# Minibinder substitutions against a Bacillota DUF2922 domain-containing protein

Target sequence: MDVVRTLELRFANEAGRTVTIRVAEPRENLTAAEIEAAMNAIVDADVFISAGGDLVEPVGARLVAREVTEYEFGA

Starting 70-residue binder: SIYKILKNNPEVLLAFFPLAPYRVTLYNKKGKKFLEFEETKDGVKIYVEDKEFELKEVKDGKYKILVEED

Predicted starting complex, target first:
Amino acid sequence: MDVVRTLELRFANEAGRTVTIRVAEPRENLTAAEIEAAMNAIVDADVFISAGGDLVEPVGARLVAREVTEYEFGA
Amino acid sequence: SIYKILKNNPEVLLAFFPLAPYRVTLYNKKGKKFLEFEETKDGVKIYVEDKEFELKEVKDGKYKILVEED
């Protein structure tokens, strides 16, 4: 059983709505400061756009660890 | 192309590398990979999914990578 780890980066856009960029297999032991610094750099690079405009600022991040169990039918 | 945007804006690549060593894979909210790049001894390789990315023109000749709202 594999655990899939995903770092979800949540940004606010110009309309005040949120956009999430998901990074697979993030580094172990990331600190909040490191994550926020990366998110600010992403905003400053200004390469993403959404229906509500540019990304303006980070609003949060979370590490999601997911266990996947597959059930097979009919075989 | 998204490749040209990333080549012309290397700071975005550098922002992601501290979050994931060697290889960065980005997913959209549907769980599909839309951008992947990795650091190699010869530089940075960029992989894109043709059908899963969109570019939006913001100004005359300036394009950005379209991302979905939550």

On this DUF2922 domain-containing protein, the site comprises a strand (Arg17 to Ala24), the following loop, a helix (Glu34 to Ala45) and a second loop (Asp46 to Asp54). All structures and effects on binding described here are computed predictions, not measurements.

Each round modifies the best design so far, called the reference. Substitutions always refer to the binder and carry forward only where stated.

## Round 1: p.Phe16Leu

Binder Phe16, in helix 2, sits against target Ile21, Val23, Ile42 and Phe48. Replacing it is predicted to destabilize the complex. Leucine reaches only Ile42, which suggests that this hydrophobic patch needs the larger ring to fill it.

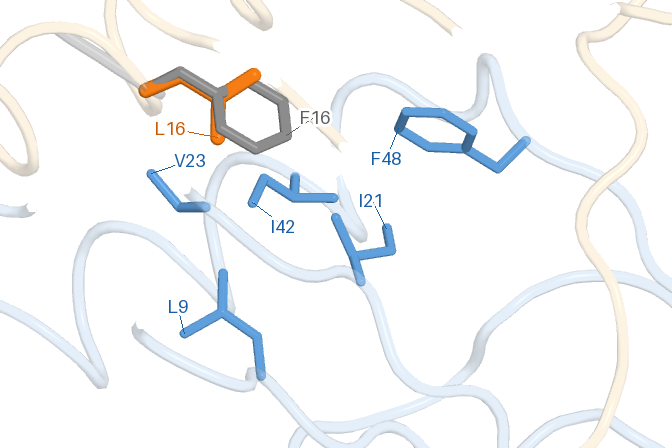
Substitution p.Phe16Leu, with the old side chain gray, the new one orange, and target Ile21, Val23, Ile42 and Phe48 blue. Throughout, dashed lines are the polar contacts of just the one model drawn; some don't hold up in repeat predictions, and the text doesn't count them.

## Round 2: p.Asn9Val, p.Lys64Thr, p.Ile65Arg

Binder Asn9 touches target Val47. In binder strand 5, Lys64 forms salt bridges with target Asp46 and Asp54, while Ile65 contacts target Phe48 and pairs with the neighboring backbone.

The combination is predicted to destabilize the complex severely, and no reliable binding arrangement emerges. Losing salt bridges while placing a charge beside Phe48 may be responsible.

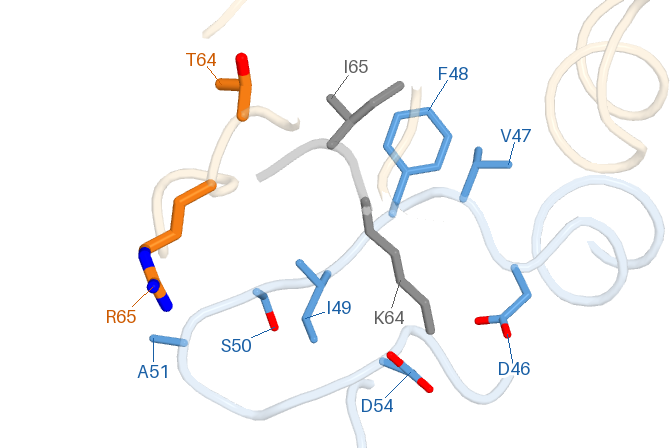
Substitutions p.Lys64Thr and p.Ile65Arg, overlaid on the earlier pose, near target Asp46, Phe48 and Asp54.

## Round 3: p.Lys56Glu

Binder Lys56, in strand 4, rests on target Ile49. Predicted stability is essentially unchanged. Glutamate keeps the contact, so the sign of the charge seems unimportant here.

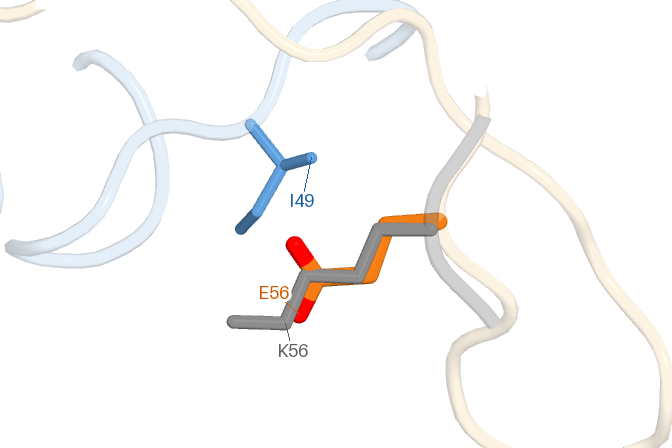
Substitution p.Lys56Glu beside target Ile49.

## Round 4: p.Glu68Phe, p.Glu69Gln

In the binder's tail, Glu68 grazes target Val19 and Thr20, while Glu69 hydrogen-bonds to target Asn13 and Gly52 and forms a salt bridge with Arg17.

The pair is predicted to be roughly neutral. Phe68 stays peripheral, and Gln69 keeps both hydrogen bonds without the salt bridge, which may therefore be dispensable.

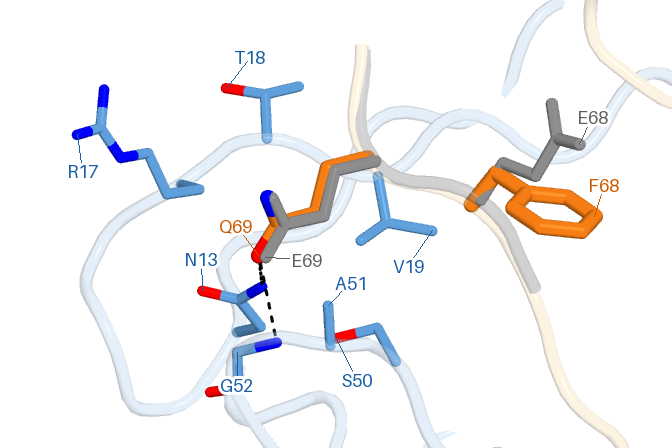
Substitutions p.Glu68Phe and p.Glu69Gln near target Asn13, Arg17, Val19 and Gly52.

## Round 5: p.Leu19Trp, p.Leu66Arg

Binder Leu19, in helix 2, nestles among target Leu7, Leu30, Ile35 and Ala38. Binder Leu66 lies on target Ile49 and Ser50.

These changes are predicted to destabilize the complex, and the binder's placement becomes uncertain. Tryptophan may overfill the pocket, or arginine may suit nonpolar Ile49 poorly.

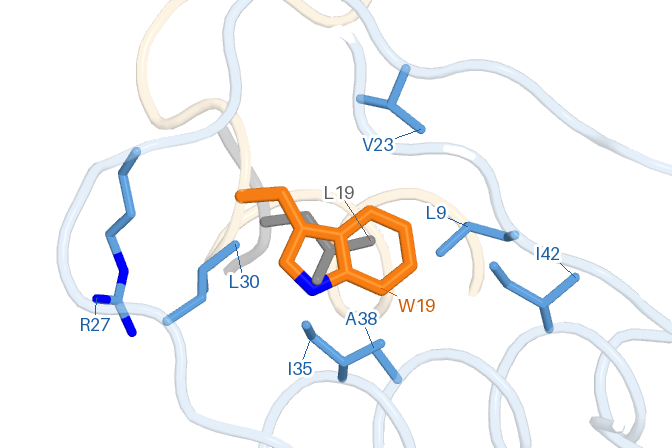
Substitution p.Leu19Trp among target Leu30, Ile35 and Ala38.

## Round 6: p.Lys29Ala

Binder loop residue Lys29 only brushes target Arg22. Alanine is predicted to stabilize the complex, and this variant becomes the reference.

The Ala29 backbone hydrogen-bonds to Arg22, and binder Phe34 gains contact with target Ile21. Removing a long, positive side chain near arginine probably lets the loop settle closer.

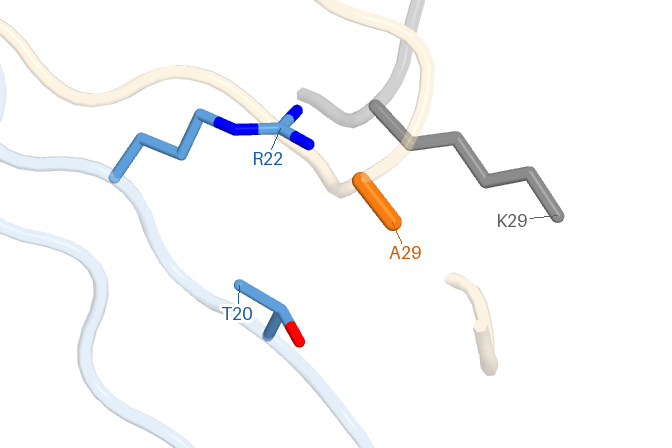
Substitution p.Lys29Ala beside target Thr20 and Arg22.

## Round 7: p.Ala29Arg, p.Gly31Ala, p.Asp70Tyr

Binder Ala29 bonds to target Arg22, which binder Gly31 skims. The binder's terminal Asp70 engages target Thr18, Val19 and Thr20.

Together, the substitutions are predicted to destabilize the complex. Neither loop position keeps a persistent contact, and Tyr70 trades Val19 for Arg22. Restored positive charge at position 29 may contribute, although its effect is not isolated.

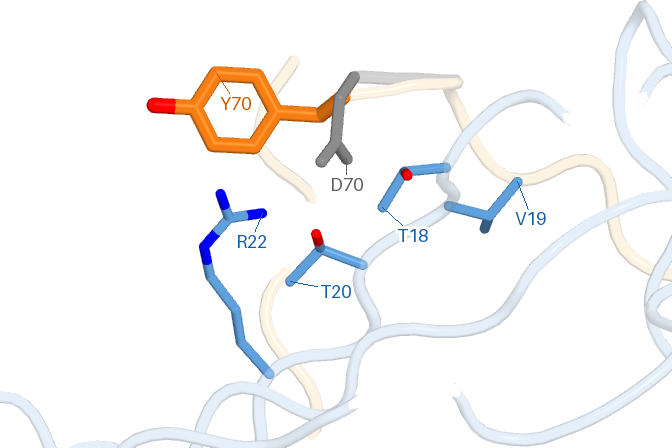
Substitution p.Asp70Tyr near target Thr18, Val19, Thr20 and Arg22.

## Round 8: p.Lys64Ala, p.Val67Tyr

Binder Lys64 lies along target Asp46 to Ile49, making its two salt bridges, and binder Val67 touches target Val19 and Phe48.

The prediction is a destabilized complex. Tyr67 adds target Ile21, but Ala64 retains only Ile49. The lost lysine contacts plausibly outweigh any gain, though tyrosine could also be too bulky.

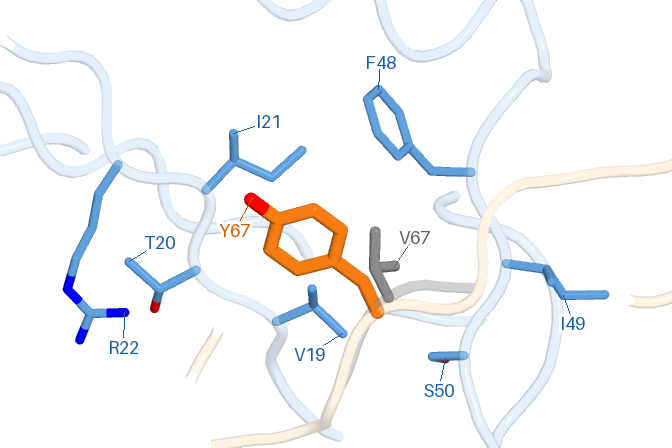
Substitution p.Val67Tyr against target Val19, Ile21 and Phe48.

## Round 9: p.Ala20His, p.Val67Gln

Binder Ala20 lightly borders target Val23 to Arg27, and binder Val67 covers target Val19 and Phe48.

Strong destabilization is predicted, with no dependable pose to inspect. Histidine might crowd the target loop, and polar glutamine might match the hydrophobic patch badly.

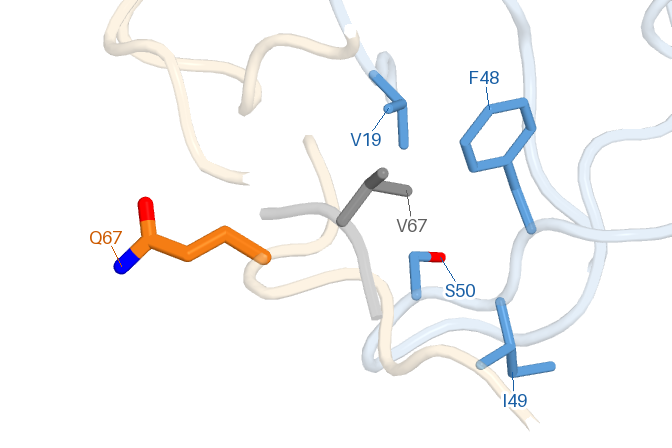
Substitution p.Val67Gln, overlaid on the earlier pose, near target Val19 and Phe48.

## Round 10: p.Leu26Val, p.Lys64Met

Binder Leu26, in strand 1, contacts target Ile21 and Val23, while binder Lys64 pairs with target Asp46 and Asp54.

Changing both is predicted to destabilize the complex. The shorter Val26 misses Val23, and Met64 preserves the packing but cannot form salt bridges. Either loss could account for the result.

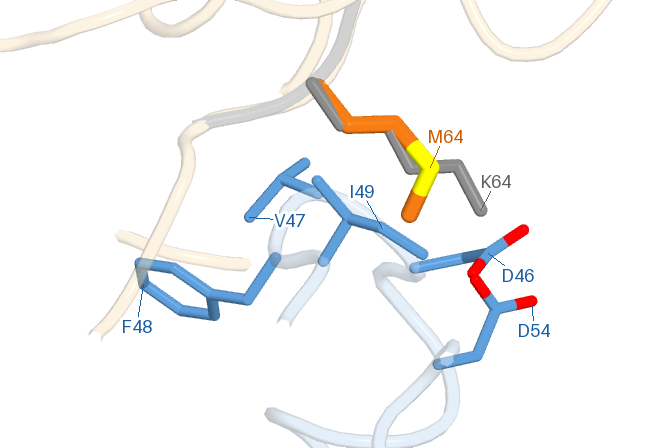
Substitution p.Lys64Met near target Asp46, Ile49 and Asp54.

## Round 11: p.Tyr3Lys, p.Pro18Leu

Binder Tyr3, in helix 1, has no lasting target contact. Pro18, in binder helix 2, hydrogen-bonds through its backbone to target Arg27.

The pair is predicted to stabilize the complex and joins the reference. Leu18 keeps that bond and reaches target Ala38, while Lys3 stays unengaged. The added packing is a plausible cause, but neither change is tested alone.

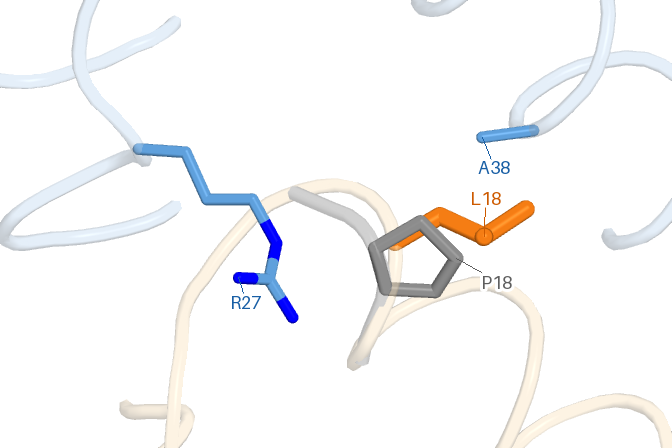
Substitution p.Pro18Leu beside target Arg27 and Ala38.

## Round 12: p.Leu18Tyr, p.Leu19Ile, p.Glu69Gln

Binder Leu18 touches target Ala38, binder Leu19 sits among target Leu7, Leu9, Ile35 and Ala38, and binder Glu69 pairs with target Arg17.

Predicted stability hardly moves, so the reference stands. Tyr18 hydrogen-bonds to target Arg27 and Glu34, Ile19 exchanges Leu7 and Ile35 for target Val23 and Pro26, and Gln69 loses the salt bridge. Gains and losses may cancel.

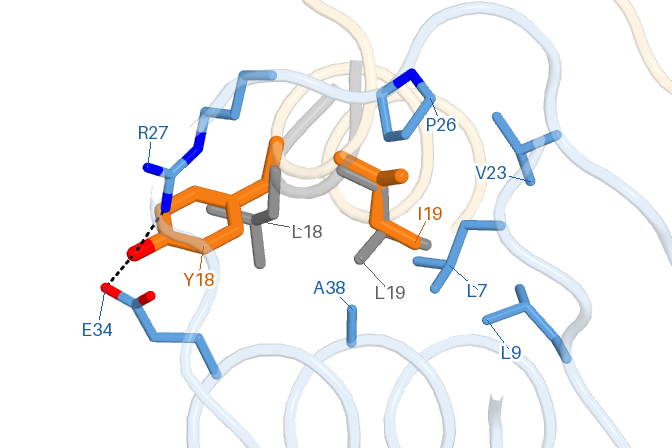
Substitutions p.Leu18Tyr and p.Leu19Ile near target Val23, Arg27, Glu34 and Ala38.

## Round 13: p.Asn9Ser, p.Ala15Glu, p.Phe17Gln

Binder Asn9 and Ala15 touch target Val47 and Ala41, respectively, and the backbone of binder Phe17 bonds to target Arg27.

This set is predicted to destabilize the complex greatly. Ser9 scarcely reaches Val47, Gln17 disengages, and Glu15 stays against Ala41. A charge on that nonpolar surface may compound the lost contacts.

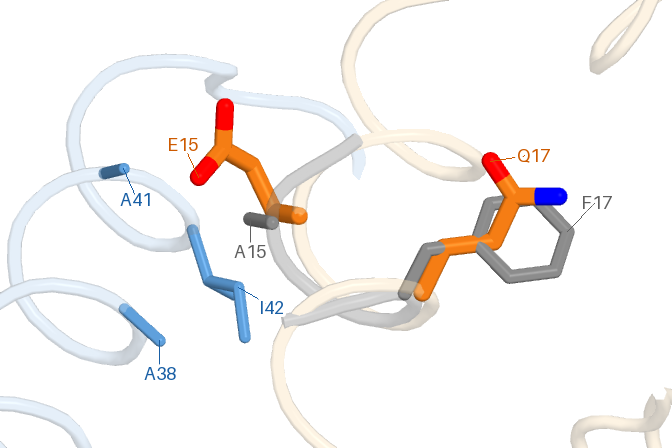
Substitutions p.Ala15Glu and p.Phe17Gln with target Ala38, Ala41 and Ile42.

## Round 14: p.Thr25Asp, p.Ala29Tyr

Binder Thr25, in strand 1, pairs backbones with target Ala24, and binder Ala29 bonds to target Arg22.

A large destabilization is predicted. Asp25 now pairs with Arg22 in place of binder Tyr27, and Tyr29 makes no sustained contact. The strands appear to slip out of register, and either substitution could be the trigger.

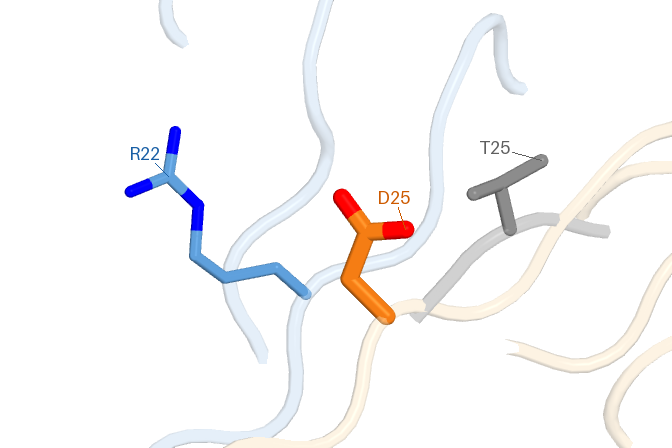
Substitution p.Thr25Asp beside target Arg22, with the old binder overlaid on the new pose.

## Round 15: p.Tyr22Pro, p.Glu39Arg, p.Val67Leu

Binder Tyr22 (loop) and Glu39 (strand 2) lack consistent target contacts, whereas binder Val67 touches target Val19, Phe48 and Ser50.

The three are predicted to stabilize the complex, and all enter the reference. Leu67 trades Ser50 for target Ile21, and binder Ala29 gains a backbone bond with target Thr20. Fuller hydrophobic packing may help, though Pro22 and Arg39, still unengaged, could act indirectly.

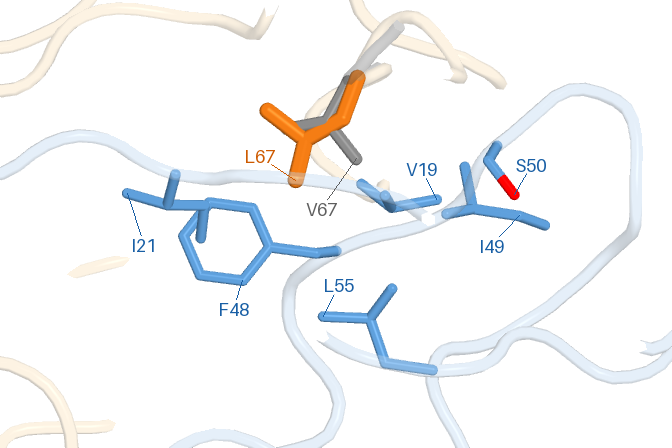
Substitution p.Val67Leu against target Val19, Ile21 and Phe48.

## Round 16: p.Gly31Glu, p.Phe34Ala, p.Leu66Ile

Binder Gly31 grazes target Arg22, binder Phe34 meets target Ile21, and binder Leu66 covers target Ile49 and Ser50.

Replacing them is predicted to destabilize the complex sharply. Glu31 and Ala34 hold no contacts, Ile66 only skims Ile49, and binder Leu26 also loses Ile21. Thinner hydrophobic packing is a likely contributor.

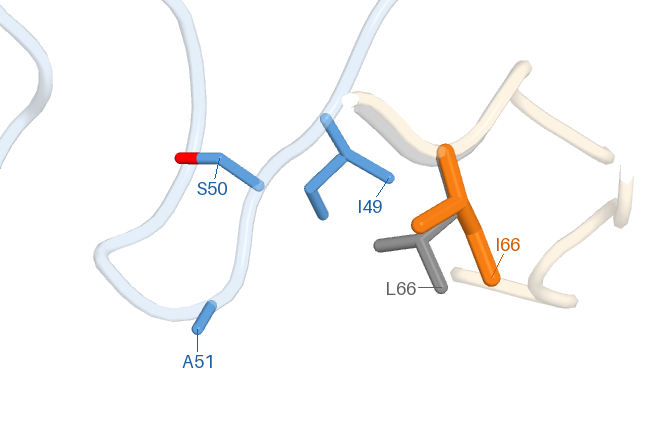
Substitution p.Leu66Ile near target Ile49, Ser50 and Ala51.

## The resulting design

The best design comes from round 15 and carries p.Tyr3Lys, p.Pro18Leu, p.Tyr22Pro, p.Lys29Ala, p.Glu39Arg and p.Val67Leu. Its complex is modelled with confidence and predicted to be far more stable than the starting one.

Final sequence: SIKKILKNNPEVLLAFFLLAPPRVTLYNAKGKKFLEFERTKDGVKIYVEDKEFELKEVKDGKYKILLEED

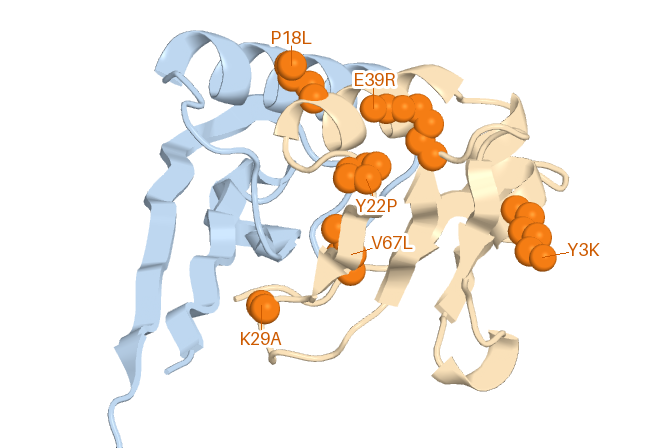
The final complex, with the target pale blue, the binder pale orange and substituted side chains as orange spheres.

## What this target wants

The predictions favor hydrophobic coverage of target Val19, Ile21, Val23, Phe48 and the adjacent helix. On the binder, that means a large ring at 16, aliphatic side chains at 19 and 67, and retention of Leu26, Phe34 and Leu66. Backbone pairing frames this core, through binder residues 25, 27 and 29 on one side and 65 and 67 on the other.

They also favor a small residue at binder position 29 and lysine at 64, facing target Asp46 and Asp54. Binder positions 56, 68 and 69 appear more tolerant.

Changes to avoid are shrinking the core side chains, placing polar or charged groups at 15, 65 or 67, and adding bulk at 29. Only the conclusions for positions 16, 29 and 56 have support from single substitutions, and the rest are inferred from combinations.